# Minibinder design against a Burkholderiales DUF2778 protein

The binder covers a patch of a DUF2778 domain-containing protein from Burkholderiales, where loops and short stretches of strand present charged, polar and hydrophobic side chains. It is a 90-residue minibinder that meets this surface with helices 3 and 4.

Target sequence: MPWEYSQRSGQLRFNGENVATAYSGTGAGRNNPDMEAHSNVGPIPRGQYRIGFARDTATYGPHVMSLAPVGNTGRGRTAFLVHGDNTRHDAPQGCIILPRNARNSMSSSHDTTLNVVE

Starting binder: MSKLQKLLKKFDKQVAKLDFKAMKKTQKKLLKVASKDKADAEELAKHMIKGLQKIAEDSQKLDEEDRKAYNKLYDFQLNFSFALDEARNQ

A model of the two together, with the target as the first chain:
Amino acid sequence: MPWEYSQRSGQLRFNGENVATAYSGTGAGRNNPDMEAHSNVGPIPRGQYRIGFARDTATYGPHVMSLAPVGNTGRGRTAFLVHGDNTRHDAPQGCIILPRNARNSMSSSHDTTLNVVE
Amino acid sequence: MSKLQKLLKKFDKQVAKLDFKAMKKTQKKLLKVASKDKADAEELAKHMIKGLQKIAEDSQKLDEEDRKAYNKLYDFQLNFSFALDEARNQ
């Protein structure tokens, strides 16, 4: 079963079970499906993404996974990540902010499909 | 061969050599070309997605020291992809 992320609740689920509470977006766009088309504010757009291998990064911290849009997913954007939180507690670029234990679970699973829903 | 395609060939050679100085210079030129043409921007975006996937995949085959260099390359490509997305949505 694929991974599922709800824009509104911030809930990350796997095999129908809640794994963690995350967030995406900033300000009025944080976890707000109505603003998914507002780049730099809204959450990760609805659709299907392919979860990449985890890598440590200088800019985005440790254990970062790319989310590659499948088909017309992404509202014309292509750069989406799962990464850890920051001191501002925001995700203006529409990445999913997820704690390390959940990132470990996601990167170690055999399922590389993420469905983003309302 | 288009200006975009010539620059991408140059960029890909620079990536293979991990020449970050040259990559930064070519990135600026690529972003300028993509800002003037939606089709070029779309082609560049698709190229970057494939590049990120390849970097992550290739780094799995490397020892730890070489993998650290590829993590720096991955970080560069992520920042490039975000810069392109911003340029496309302006």

All structures and outcomes here are computed predictions, with no binding measurements behind them. Each candidate is built on, and compared with, the best design so far, called the incumbent.

## 1. I49Q + F82V

I49Q + F82V ranks worse than the starting design. Binder Phe82, on helix 4, packs against target Tyr60, Ala79, Leu81, Gln93 and Cys95, while valine reaches only Ala79 and Gln93. On helix 3, binder Gln49 trades packing on target Thr78 for a hydrogen bond to its backbone. Lost hydrophobic contact is the likely cost, and the starting design stays.

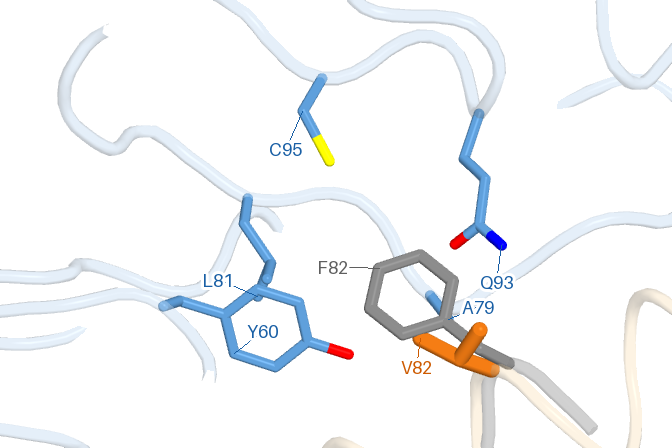
F82V beside target Tyr60, Ala79, Leu81, Gln93 and Cys95, with the old side chain gray, the new one orange and target residues blue. Throughout, dashed lines are the polar contacts of just the one model drawn; the discussion ignores those that don't recur across predictions.

## 2. S59W + R88L

Predicted affinity decreases sharply with S59W + R88L, and the model cannot place the binder reliably. In the incumbent, Ser59 on helix 3 hydrogen-bonds to target Arg55, and binder Arg88 on helix 4 to the backbone of target Gly76. Tryptophan may be too bulky, and leucine has no side-chain donor.

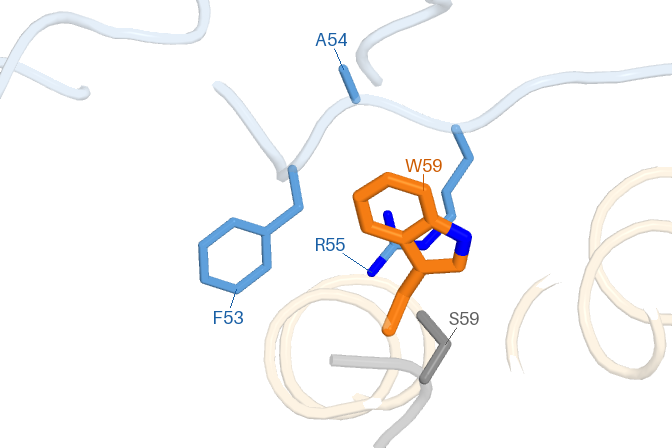
S59W, overlaid on the incumbent's pose, near target Phe53, Ala54 and Arg55.

## 3. Y74H + R88F

Y74H + R88F scores far below the incumbent, with no dependable binding pose. Binder Tyr74 on helix 4 lies against target Arg55 and Thr57, a surface the smaller histidine may cover poorly. Phenylalanine at binder position 88 also cannot donate a hydrogen bond to target Gly76.

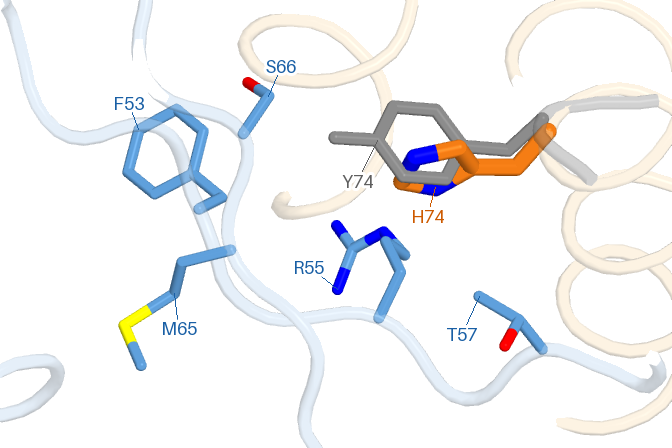
Y74H, superposed on the incumbent, with target Phe53, Arg55, Thr57, Met65 and Ser66.

## 4. F82Y + Q90K

F82Y + Q90K is greatly inferior by the score, and its placement is uncertain. Binder Gln90, at the chain's end, has no stable target contact. Suspicion therefore falls on the hydroxyl added to binder Phe82, which may fit badly among target Tyr60, Leu81 and Cys95.

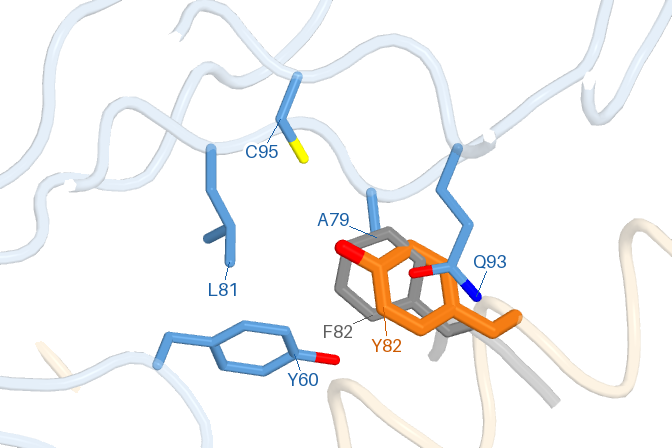
F82Y among target Tyr60, Ala79, Leu81, Gln93 and Cys95.

## 5. I49L + N79Y

I49L + N79Y ranks much worse and yields no trustworthy complex. Binder Asn79 on helix 4 both hydrogen-bonds to and packs against target Thr59 and Tyr60, a close polar fit that tyrosine probably cannot copy. Leucine is a milder change, but may disturb the packing of binder position 49 on target Thr78.

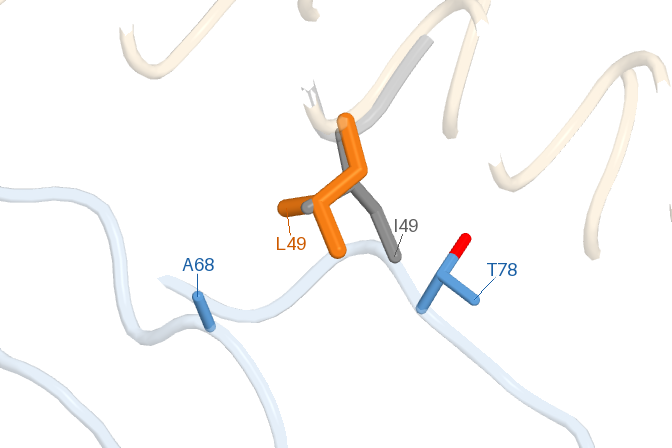
I49L, overlaid on the incumbent's pose, near target Ala68 and Thr78.

## 6. S59G + L78S

With S59G + L78S, predicted affinity decreases and the pose becomes unreliable. Binder Leu78 on helix 4 rests on target Tyr60 and Leu81, where a small polar serine would leave hydrophobic surface uncovered. Glycine at binder position 59 offers target Arg55 no side chain and may loosen the helix.

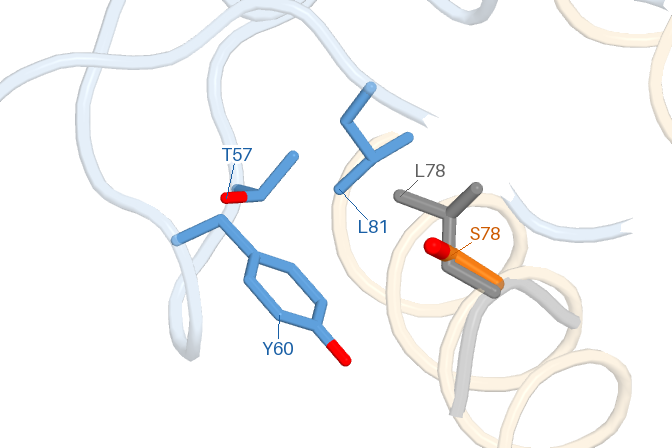
L78S, superposed on the incumbent, with target Thr57, Tyr60 and Leu81.

## 7. N79W + N89E

N79W + N89E scores well below the incumbent, and no clear pose emerges. Binder Asn89, late in helix 4, only grazes target Ser39, Arg75 and Arg77. The likelier problem is again a large ring at binder position 79, replacing the amide that bonds to target Thr59 and Tyr60.

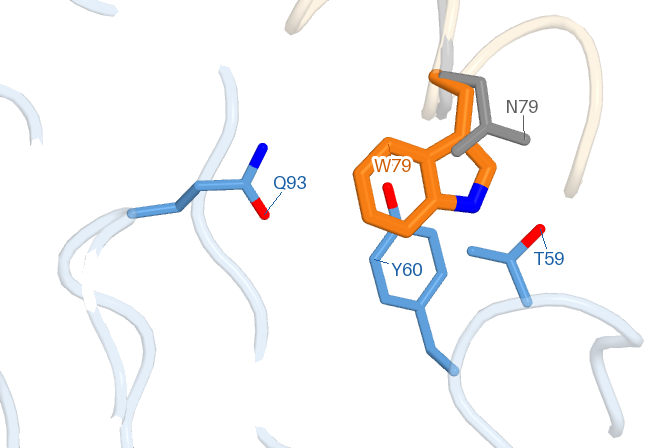
N79W, overlaid on the incumbent's pose, near target Thr59, Tyr60 and Gln93.

## 8. A45E + N71I

A45E + N71I ranks far worse, leaving the binder's position in doubt. Binder Ala45 on helix 3 only brushes target Thr78, and binder Asn71 on helix 4 lightly meets target Arg55 and Asp56. Isoleucine may suit those charged neighbours poorly, but such faint contacts do not explain so large a drop.

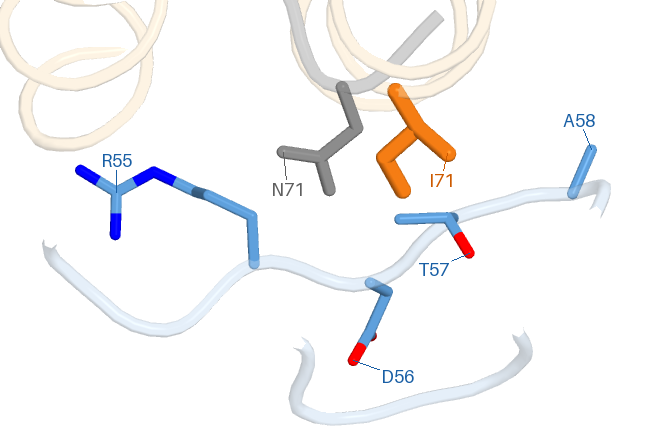
N71I beside target Arg55, Asp56, Thr57 and Ala58.

## 9. A45L + L78K

Predicted affinity decreases steeply for A45L + L78K, which has no convincing pose. Lysine at binder position 78 would bring a charge against target Tyr60 and Leu81, where leucine provides nonpolar packing. The larger side chain at binder position 45 could also crowd target Thr78.

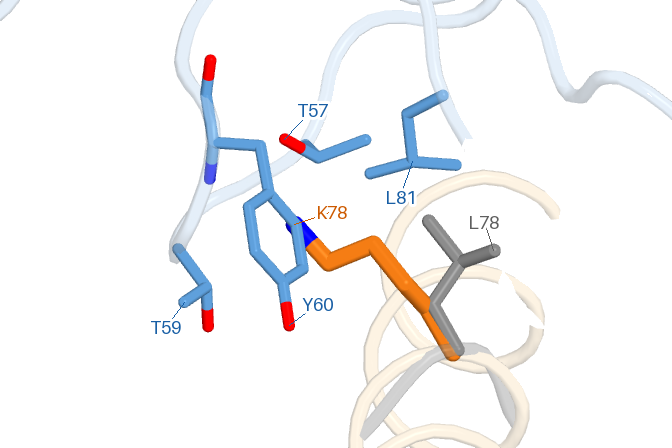
L78K, superposed on the incumbent, with target Thr57, Thr59, Tyr60 and Leu81.

## 10. S59A + S81M

S59A + S81M scores far above the incumbent and replaces it. On helix 4, binder Ser81 scarcely reaches target Ala79, whereas methionine packs on both Thr78 and Ala79. Binder Ala59 packs against target Arg55 in place of serine's hydrogen bond, and binder Asn71 now rests on target Asp56. Added packing and the helix-favoring character of both new residues plausibly help, though their shares cannot be separated.

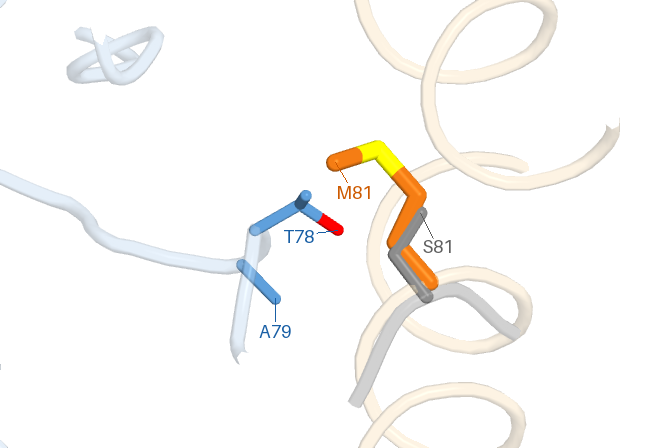
S81M beside target Thr78 and Ala79.

## 11. L78Y + D85F

L78Y + D85F is far inferior by the score to the new incumbent, with no reliable pose. Binder Asp85 on helix 4 packs on target Arg77 and Thr78 and hydrogen-bonds to the backbone of Thr78 and Ala79, bonds that phenylalanine cannot form. Tyrosine at binder position 78 may also overfill the space by target Tyr60 and Leu81.

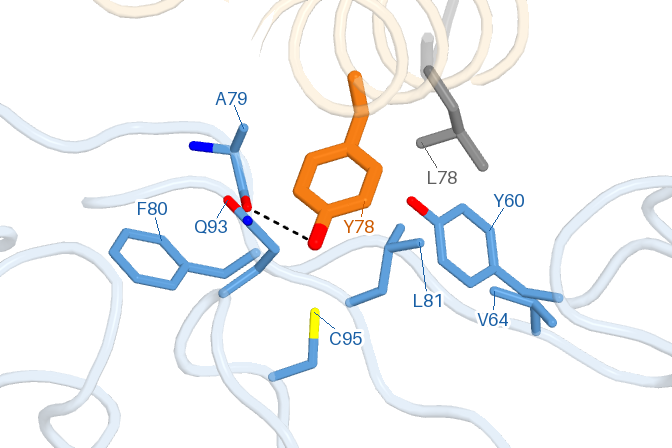
L78Y among target Tyr60, Val64, Ala79, Phe80, Leu81, Gln93 and Cys95.

## 12. Q60G + F82Y

Q60G + F82Y ranks much worse. On helix 3, binder Gln60 packs on target Phe53, but glycine loses that contact and only skims target Arg55. Binder Tyr82 keeps phenylalanine's partners except target Cys95.

Elsewhere, binder Asn71 loses its hydrogen bond to target Arg55 and its packing on Asp56. Binder Ala56 gains a backbone hydrogen bond to that arginine, and binder Arg67 no longer sits near its like charge, but these changes apparently cannot offset the losses.

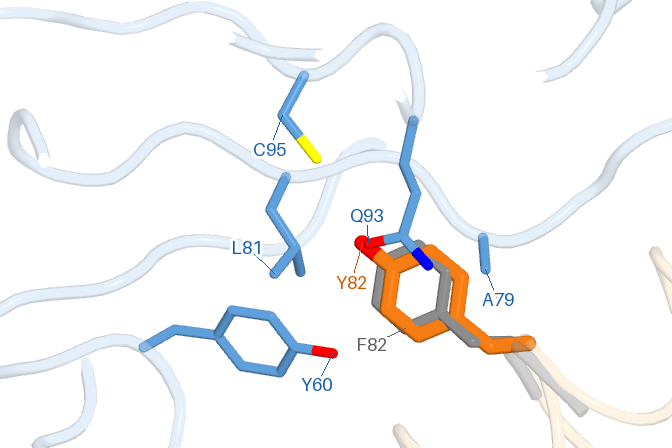
F82Y with target Tyr60, Ala79, Leu81, Gln93 and Cys95.

## 13. M81F + R88K

M81F + R88K brings a large decrease in predicted affinity and an unresolved pose. A rigid ring may not settle on target Thr78 and Ala79 as flexible binder Met81 does. Lysine keeps the charge of binder Arg88, but is shorter and may miss the backbone of target Gly76.

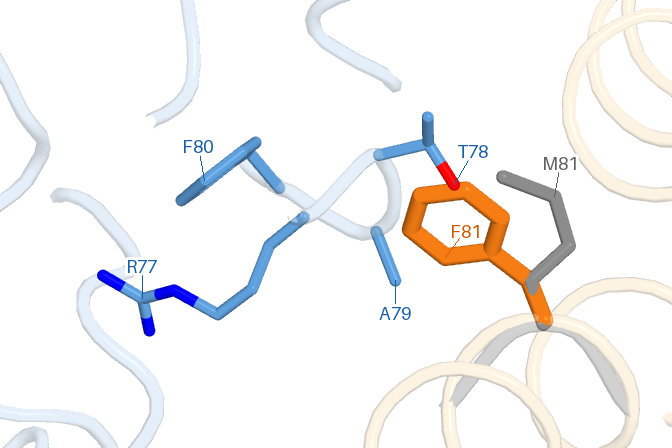
M81F, overlaid on the incumbent's pose, near target Arg77, Thr78, Ala79 and Phe80.

## 14. N71V + R88E

N71V + R88E scores far below the incumbent, and the model finds no firm placement. Valine cannot reproduce the hydrogen bond from binder Asn71 to target Arg55. Glutamate reverses the charge at binder position 88 and removes the donor for target Gly76. Either loss could account for the result.

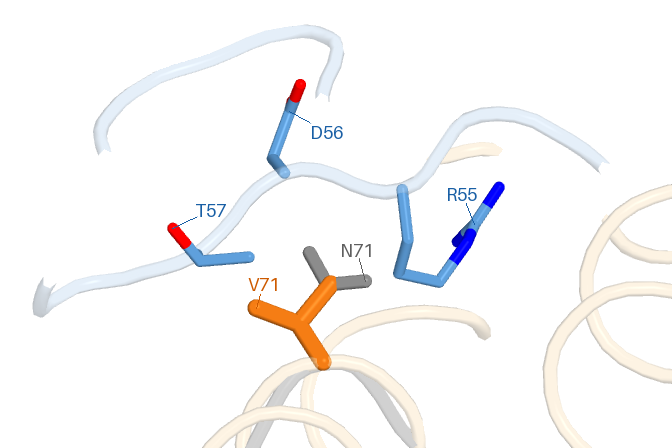
N71V, superposed on the incumbent, with target Arg55, Asp56 and Thr57.

## 15. Q53H + Q60E

Predicted affinity increases with Q53H + Q60E, and this candidate becomes the incumbent. Binder Glu60 keeps the packing on target Phe53 and adds a salt bridge to target Arg55. On the same helix, binder His53 gives up glutamine's hydrogen bond to the backbone of target Arg50. It retains the contact with target Gly52 and the hydrogen bond to Ser66, and adds packing on Ser66 and Ala68. Both the charge pairing and the ring's broader contact may contribute.

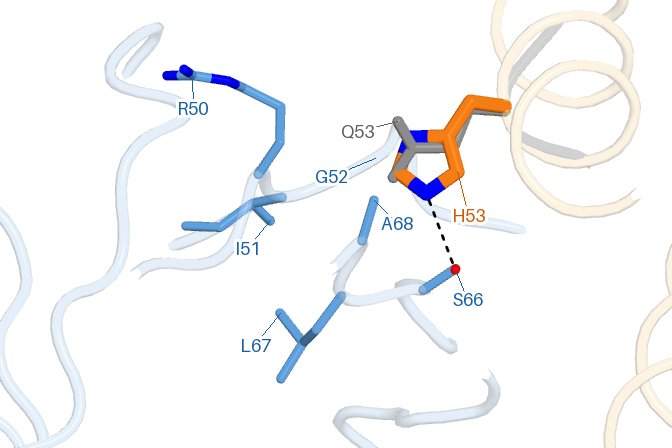
Q53H beside target Arg50, Ile51, Gly52, Ser66, Leu67 and Ala68.

## 16. L52M + D85N

L52M + D85N ranks far worse, without a credible pose. Asparagine is close in size to binder Asp85, but lacks its charge near target Arg77 and is a weaker acceptor for the backbone of target Thr78 and Ala79. Methionine may also alter how binder position 52, on helix 3, packs on target Ser66.

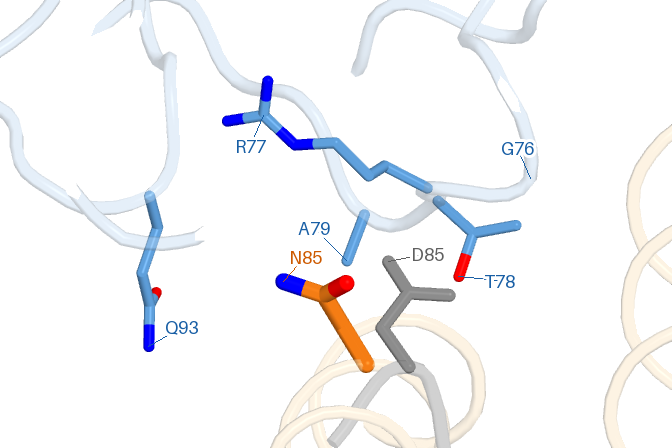
D85N beside target Gly76, Arg77, Thr78, Ala79 and Gln93.

## 17. F76S + A87V

F76S + A87V is superior by the score and is carried forward. Neither of these helix 4 positions in the binder touches the target consistently, before or after, so contacts do not explain the gain. An effect on the binder's own fold is possible.

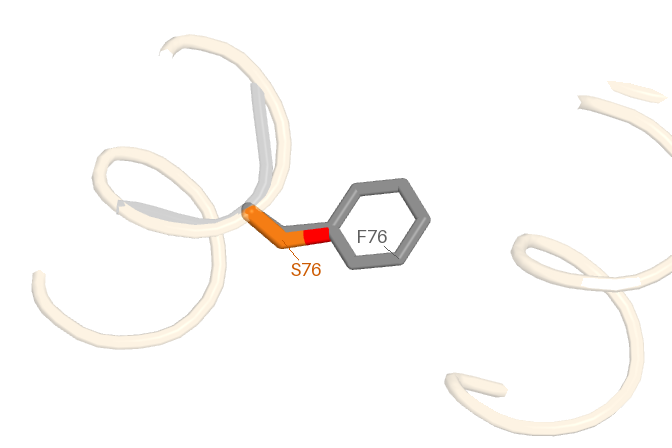
F76S, with no target residue close enough to be drawn.

## What the predictions favor

The best design carries Q53H + S59A + Q60E + F76S + S81M + A87V. It ranks far better than the start, and its interface is predicted with confidence.

Final binder: MSKLQKLLKKFDKQVAKLDFKAMKKTQKKLLKVASKDKADAEELAKHMIKGLHKIAEDAEKLDEEDRKAYNKLYDSQLNFMFALDEVRNQ

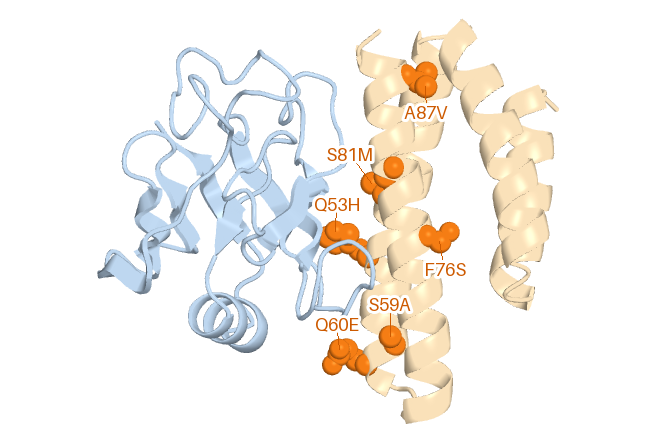
The final complex, with the target pale blue, the binder pale orange and side chains that differ from the start as orange spheres.

Because edits came in pairs, preferences at single positions are inferences. The predictions favor a nonpolar center on helix 4: binder Leu78 on target Tyr60 and Leu81, Phe82 in the adjoining patch that includes target Cys95, and flexible Met81 over target Thr78 and Ala79.

Polar side chains anchor the flanks. Binder Asp75 and Asn79 hydrogen-bond to the target loop from Ala58 to Tyr60, although Asp75 is never varied. Binder Asp85 and Arg88 grip the target backbone at Gly76, Thr78 and Ala79.

Around target Arg55, the model favors a small binder Ala59, an acidic Glu60, a hydrogen-bonding Asn71 and an aromatic Tyr74. Further along helix 3, binder His53 meets target Ser66, while binder Ile49 packs on target Ala68 and Thr78.

The changes to avoid are those seen in lower-ranked candidates: large rings at binder positions 59, 79 or 81, glycine at 59 or 60, branched nonpolar residues at 71, polar or charged residues at 78, valine or tyrosine at 82, and loss of the aspartate at 85 or the arginine at 88.